# Tuning a nanobody against the bacterial immunity protein Imm1

The surface of Imm1 that this nanobody covered was a patch of beta strands and neighbouring loops, rich in glutamate and aspartate, with a few aromatic side chains among them. The binder reached it mainly through CDR3.

Target sequence: MSQPWVILTRRYGGDTRSPSVAQLAEAVAELYHEILPGMTENDYAEHGAASLCHGFDDGPMYVLEVDRLREVTWEEWGDQDYEQELAPPRRMREVTEDQALRLWSWLAEGQIDRVRSLPWE

Starting nanobody: QVQLVESGGGSVQAGGSLRLSCAASGKGLNIAAWGWFRQAPGKEREGVAALRSEDGSTYYADSVKGRFTVSLDNAKNTVYLQMNSLKPEDTALYYCAARKRRSSNYLNAREYHYWGQGTQVTVSA

A model of the two together, with the target as the first chain:
């Protein structure tokens, strides 16, 4: 039986397996509150978002990307290599810090159907 | 199952131009974004330019903005990098990369799943 796994990839890199709620909160906060002097919009094209993945070794993988512009993207993949897209990605705009943390917490806990059923655009 | 092959590298004097090409082949070529990356000796790989297939949006590193242009020929599954006003600092091994994700971080190498072998660009003073 495939084992579930959860990995947080923060905006500046670095993977955290099985992140705590505190680690998820820290990752959202740095997206929403950190302003780096001298950077332009194109500089943020490298470091503008963080992702939480919930997947299975031989099965599907679900991704929530949160970006510094308060947009969240929901992705459903049939594999861990992004070869098979199970559905078009869906977006939510103007997501508050608390909402983003809640979404990531639900995904970290494997509540896939709850996340899928939200009012995505 | 995407294979990427770069071409067009070479040597040029400062101020010159080169055009790199990257052709994709294989099954399931539904490529959402293309990227050009480079790595000079002793340095980390860095993002140079990227293009989103859906709407043609482009992204450039500040060091190349205004000098480099990325473009896509969807019919040929080929992305190009036009490099003008080349400087010795542009000397590097240039890699083409592609991904199927439609999400952000277009200049971040970690977001790309398919990579070419690289083509050398050398700019002499």
């Amino acid at each position: 039986m495939s084992q579930p796994w959860v990995i947080l990839t923060r905006r500046y890199g670095g993977d955290t397996r099985s992140p705590s709620v505190a680690q998820l909160a820290e990752a959202v906060a740095e997206l929403y509150h950190e302003i780096l002097p001298g950077m332009t919009e194109n500089d943020y094209a490298e470091h503008g978002a963080a992702s939480l993945c919930h997947g299975f070794d031989d099965g599907p993988m679900y991704v929530l990307e949160v970006d510094r512009l308060r947009e969240v993207t929901w992705e459903e993949w049939g594999d861990q290599d992004y070869e098979q897209e199970l559905a078009p990605p869906r977006r939510m705009r103007e997501v508050t810090e608390d909402q983003a943390l809640r979404l990531w917490s639900w995904l970290a806990e494997g509540q896939i159907d709850r996340v899928r059923s939200l009012p995505w655009e | 199952q995407v294979q990427l092959v770069e071409s067009g590298g070479g040597s040029v004097q400062a101020g010159g131009s080169l055009r790199l090409s990257c052709a994709a082949s294989g099954k399931g070529l539904n490529i959402a974004a293309w990227g050009w990356f480079r790595q000079a000796p002793g340095k980390e790989r860095e993002g140079v330019a990227a293009l989103r297939s859906e709407d043609g949006s482009t992204y450039y590193a500040d060091s190349v903005k205004g000098r480099f242009t990325v473009s896509l020929d969807n019919a040929k599954n080929t992305v190009y990098l036009q490099m003008n006003s080349l400087k010795p600092e542009d000397t590097a091994l240039y890699y083409c990369a592609a991904r199927k994700r439609r999400s952000s971080n277009y200049l971040n190498a970690r977001e790309y799943h398919y990579w070419g072998q690289g083509t050398q660009v050398t700019v002499s003073a």

All structures and changes in binding here came from computation, not experiment. Numbering is sequential along each chain and follows no antibody scheme.

## CDR3 and the acidic surface

Per the model, R110L moved binding downward from the starting design. The arginine had formed a salt bridge with target D15, while leucine found no lasting partner, so the lost charge pair was the likely cost.

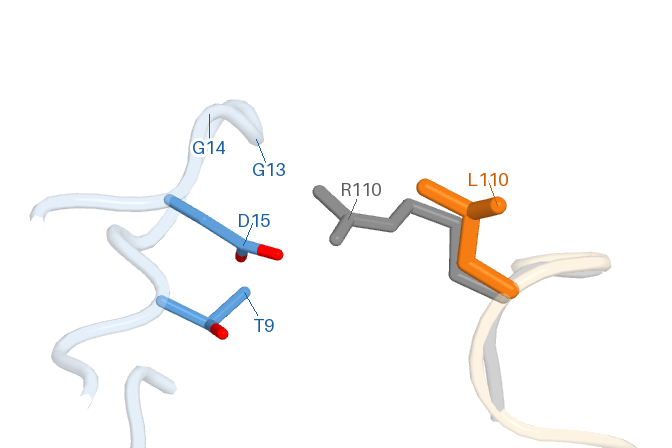
R110L near target G13, G14 and D15, with the old side chain gray, the new one orange and target residues blue. Each close-up shows one of several predicted models, with close polar atoms joined by dashes; only those that persist from model to model count as bonds in the text.

S103P/N108G was expected to lower affinity sharply. Binder S103 had only grazed target E65 and E75, but N108 had rested against target E46 and hydrogen-bonded to its backbone. The mutant had no reliable pose, and either mutation could have disturbed the loop, since proline restricts a backbone and glycine loosens it.

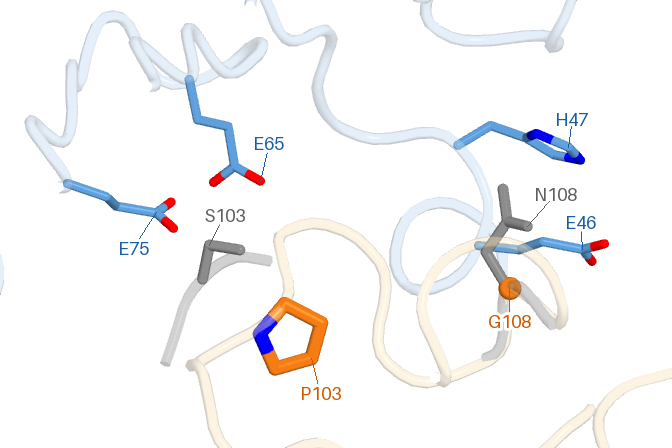
S103P/N108G laid onto the earlier pose, beside target E46, E65 and E75.

The K100N mutant was predicted to bind about as strongly as the starting design, and was not kept. It traded a salt bridge with target E83 for packing against target W77 and Y82 and a hydrogen bond to the Y82 backbone, apparently an even exchange.

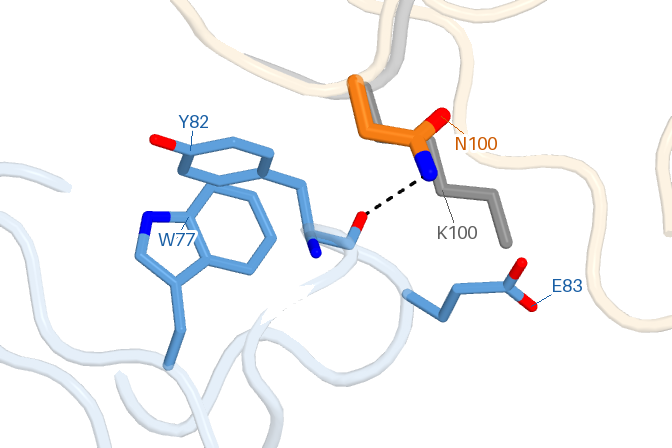
K100N beside target W77, Y82 and E83.

The computed effect of N105D was a large reduction in binding. The asparagine had nestled against target E46 and A49, hydrogen-bonding to the backbone of G48 and A49, whereas the mutant could not be placed with confidence. Aspartate has a similar shape but no amide to donate hydrogen bonds, and its charge probably suited this acidic surface poorly.

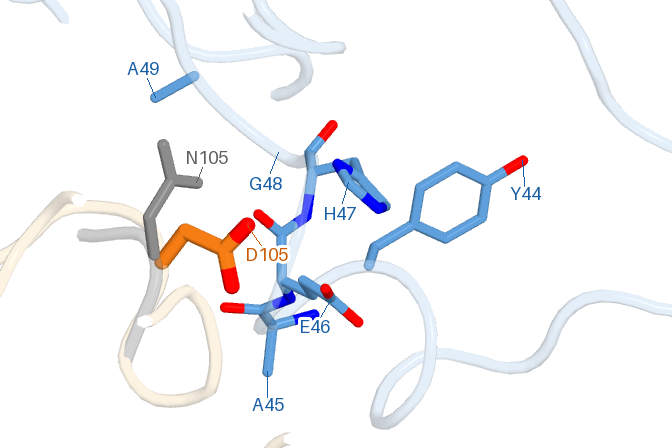
N105D laid onto the earlier pose, beside target E46, G48 and A49.

N108Y/H113W yielded a binder predicted to grip far less firmly, with no dependable pose. Binder N108 had held target E46, and H113 had leaned on target Y82. The larger rings may not have fitted, though their effects could not be separated.

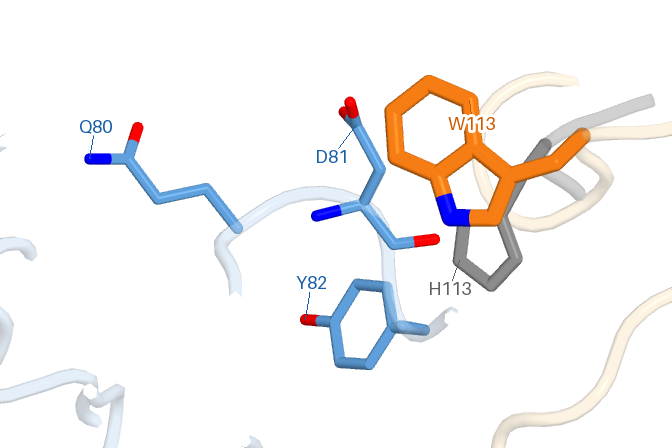
H113W beside target Q80, D81 and Y82.

After S104T, modelled binding went down. Threonine kept both the backbone and side-chain hydrogen bonds to target E65, so the local contacts did not explain the drop. Elsewhere, binder R52 came near target R91, a possible source of repulsion.

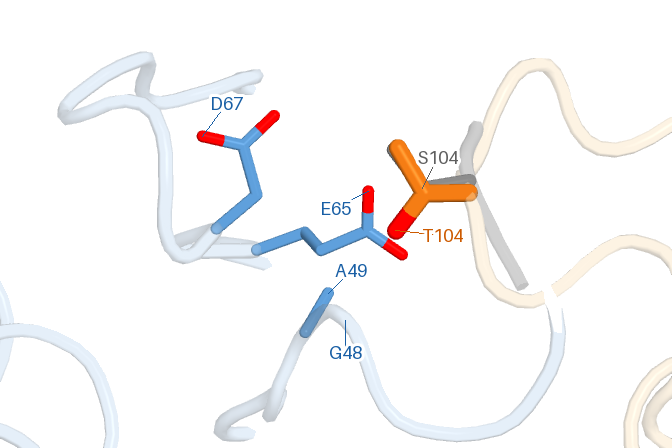
S104T beside target A49, E65 and D67.

## The ends and middle of CDR3

K100N/H113Q was expected to raise affinity, and became the best design so far. Binder N100 gave up the salt bridge to target E83 and hydrogen-bonded to the backbone of target Y82. Q113 kept histidine's packing on that tyrosine and added hydrogen bonds to the backbone of target D81 and Y82. Since K100N alone had been neutral, the glutamine probably made the difference, although it may have needed N100 alongside it.

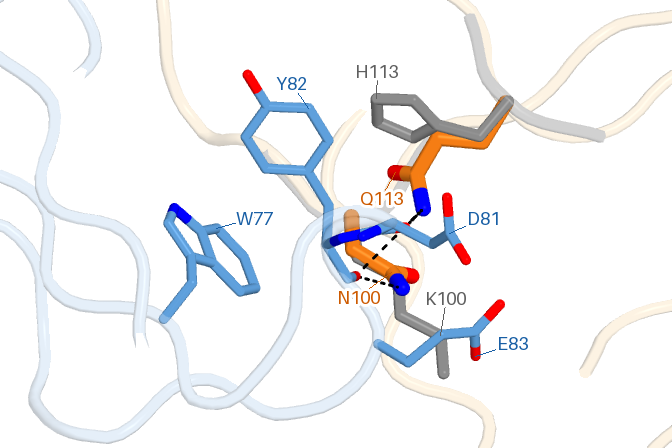
K100N/H113Q beside target W77, D81, Y82 and E83.

Built on that design, the N105P mutant was predicted to bind much less strongly, and its pose was uncertain. Like aspartate, proline lacks the side-chain amide, which again suggested that the hydrogen bonds to target G48 and A49 mattered.

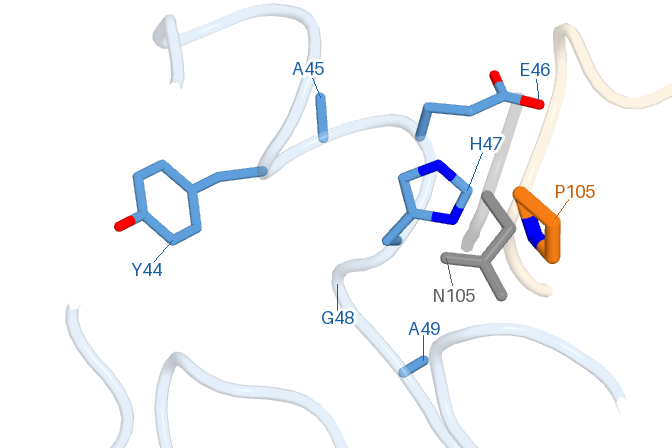
N105P beside target residues Y44 through A49.

Judged against the best design so far, the modelled effect of N108L/Y114R was a steep loss of binding. Leucine let go of target E46, and arginine only brushed target E83, where tyrosine had packed and hydrogen-bonded. Binder Q113 also lost both its hydrogen bonds to the target backbone. Placing a positive charge near a glutamate did not guarantee a salt bridge.

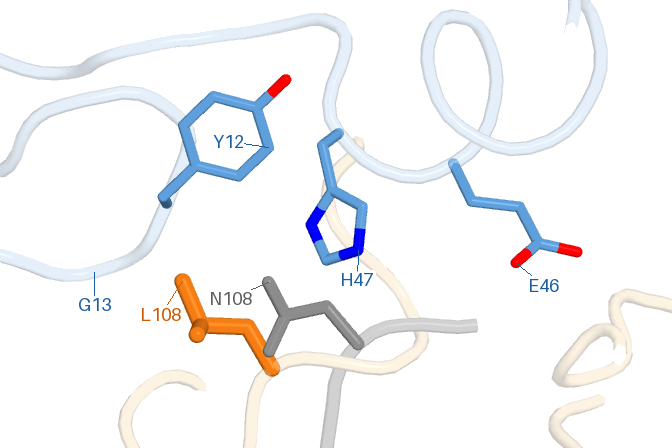
N108L beside target G13, E46 and H47.

## The target's strands and nearby aromatics

R101H yielded a binder predicted to grip more firmly, and it was carried forward. Arginine had made salt bridges with target E65 and E75, hydrogen-bonded to S51 and packed against W77 and Y82. Histidine kept only the Y82 contact. Meanwhile, binder R102 gained a backbone hydrogen bond to target E75, and N100 settled against target Y82, though Q113 lost its hydrogen bond there. The contacts did not readily explain the gain, but the neighbours may have been better seated.

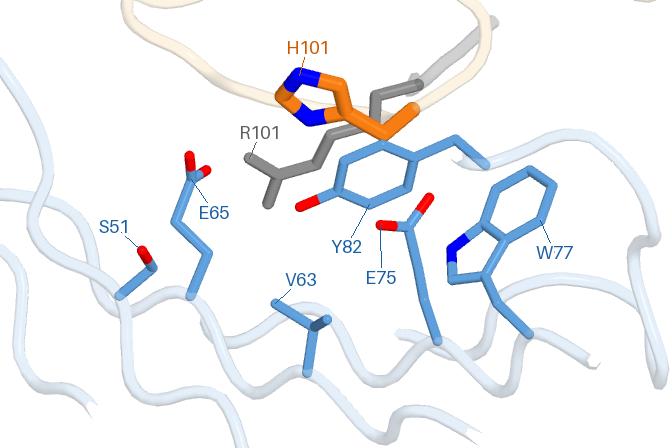
R101H among target S51, E65, E75, W77 and Y82.

With S103I, computed binding fell below the best design so far. The serine by then hydrogen-bonded to target E65, which an isoleucine side chain cannot do, and the replacement merely skimmed target E46. The pose shifted: binder N30 and Y59 gained contacts, but E54 lost its salt bridge to target R91 and D62 its hydrogen bond to target T40.

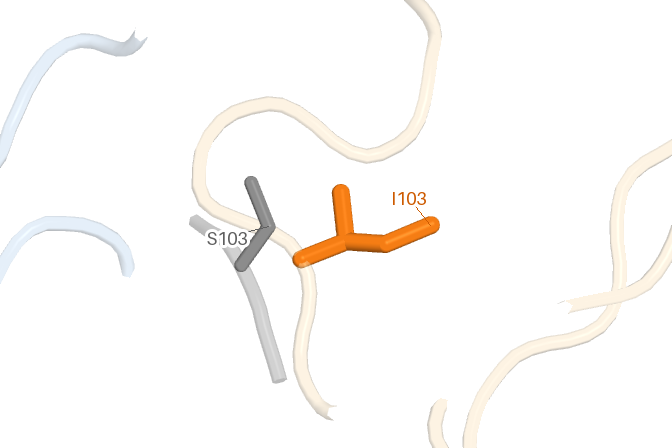
S103I, with the old binder laid onto the new pose and no target residue close enough to draw.

H101F/S103R was expected to lower affinity. Phenylalanine lay against target Y82 as histidine had, while arginine replaced serine's hydrogen bond to target E65 with one to Y82 and packed against V63, E65 and Y82. Binder S104 lost its hydrogen bond to target D67, and R110 its salt bridge to target D15. These losses may have outweighed the added packing.

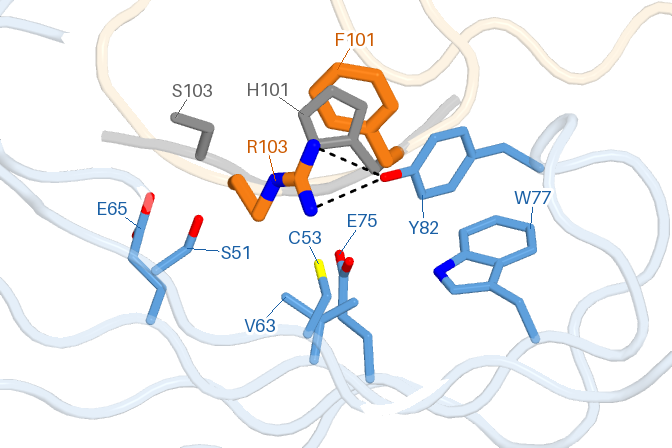
H101F/S103R among target V63, E65 and Y82.

The H101M/R102H mutant was predicted to bind far less strongly than the best design so far. Binder H101 had touched target Y82, and R102 had stretched across target T73, E75 and P89, with a backbone hydrogen bond to E75. No trustworthy pose emerged, and neither mutation could be singled out.

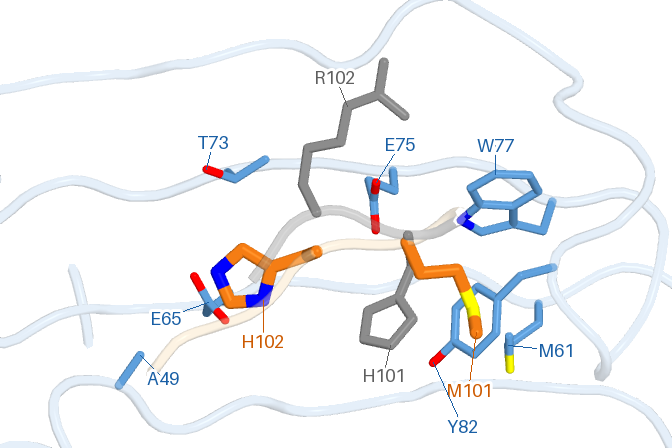
H101M/R102H laid onto the earlier pose, beside target T73, E75 and Y82.

## CDR3 and the other binder loops

The predicted effect of Y59H/R102K was a large drop in binding. In CDR2, histidine lost tyrosine's faint contact with target A45. Lysine kept the backbone hydrogen bond to target E75 and the packing on E75 and P89, left T73, and gained a salt bridge with E85. Farther away, binder R110 lost target D15, and binder D62 approached the similarly charged target E41. Those distant changes may have contributed, since the local ones looked too mild for such a drop.

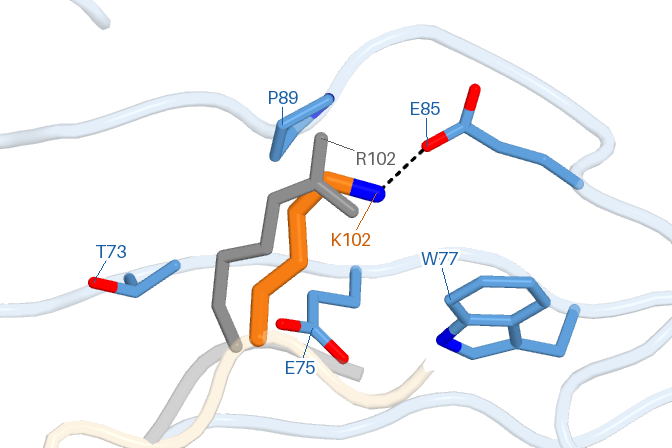
R102K beside target T73, E75, E85 and P89.

N108D gave a binder expected to hold on much less firmly, with no well-defined pose. It put a negative charge where asparagine had lain against target E46, and removed the likely donor to that residue's backbone. Loss of this amide was common to every mutation tried at position 108.

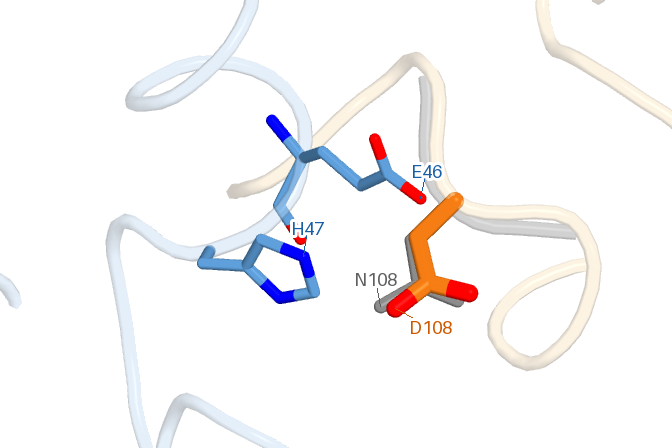
N108D laid onto the earlier pose, beside target E46 and H47.

Per the model, A33N in CDR1 moved binding upward, and it was kept. Neither alanine nor asparagine touched the target consistently. Binder R102 gained a salt bridge with target E75, while S104 lost its side-chain hydrogen bond to target E65. The benefit was presumably indirect, perhaps through the positioning of CDR3.

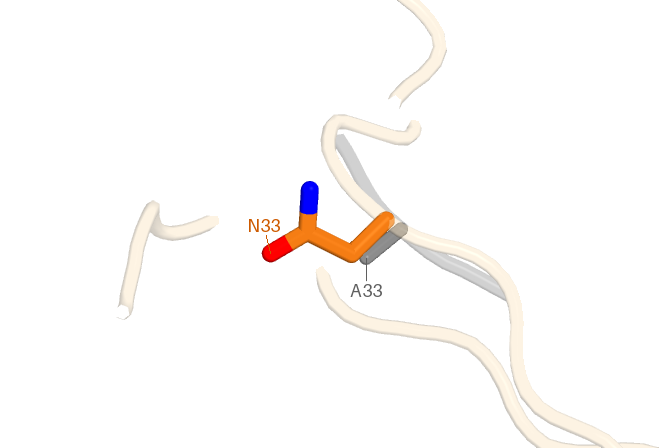
A33N, with no target residue close enough to draw.

R102V/Y106A was expected to weaken binding relative to that design. Valine scarcely reached the target, giving up arginine's salt bridges to target E75 and E85, its packing and its backbone hydrogen bond. Alanine preserved tyrosine's backbone-to-backbone bond with target A45. The contacts pointed toward R102V as the cause, but it was never tried alone.

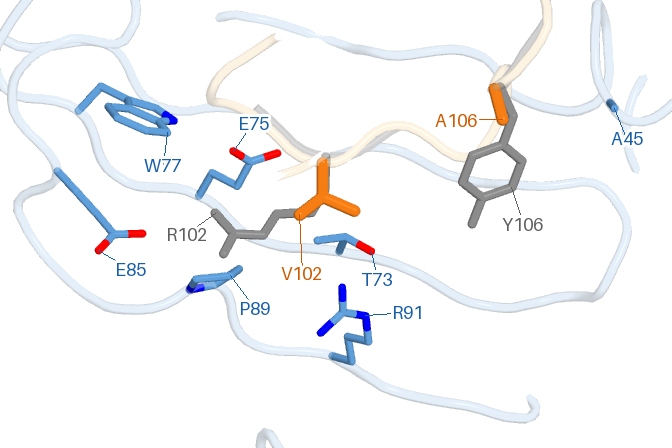
R102V/Y106A beside target A45, E75, E85 and P89.

## The whole interface

The best design overall carried A33N/K100N/R101H/H113Q. It was predicted to bind far better than the starting nanobody, and its interface was modelled with confidence.

Final sequence: QVQLVESGGGSVQAGGSLRLSCAASGKGLNIANWGWFRQAPGKEREGVAALRSEDGSTYYADSVKGRFTVSLDNAKNTVYLQMNSLKPEDTALYYCAARNHRSSNYLNAREYQYWGQGTQVTVSA

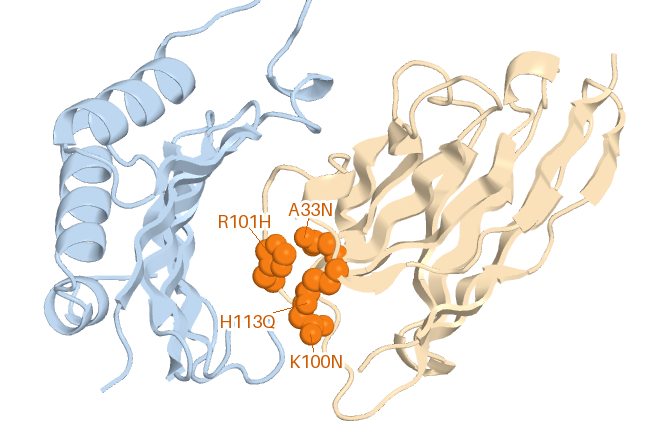
The final complex, with the target pale blue, the binder pale orange and the side chains of A33N/K100N/R101H/H113Q as orange spheres.

Although this face of Imm1 is acidic, the predictions favored well-placed hydrogen bonds over simply adding positive charge. They favored asparagine at binder positions 105 and 108, bonding to the target backbone at E46, G48 and A49, with the binder's main chain at 106 and 107 paired to target A45. Around target D81 and Y82, they favored the neutral amides N100 and Q113 together with the compact ring of H101.

Arginine was favored at binder position 102, which reached target E75 and E85, and over leucine at 110, although the bridge to target D15 was not a steady feature of the final model. Serine suited binder positions 103 and 104, facing target E65 and D67, and asparagine at 33 helped without direct contact. The predictions argued against aspartate at 105 or 108, proline in the middle of CDR3, and larger side chains in place of those two serines.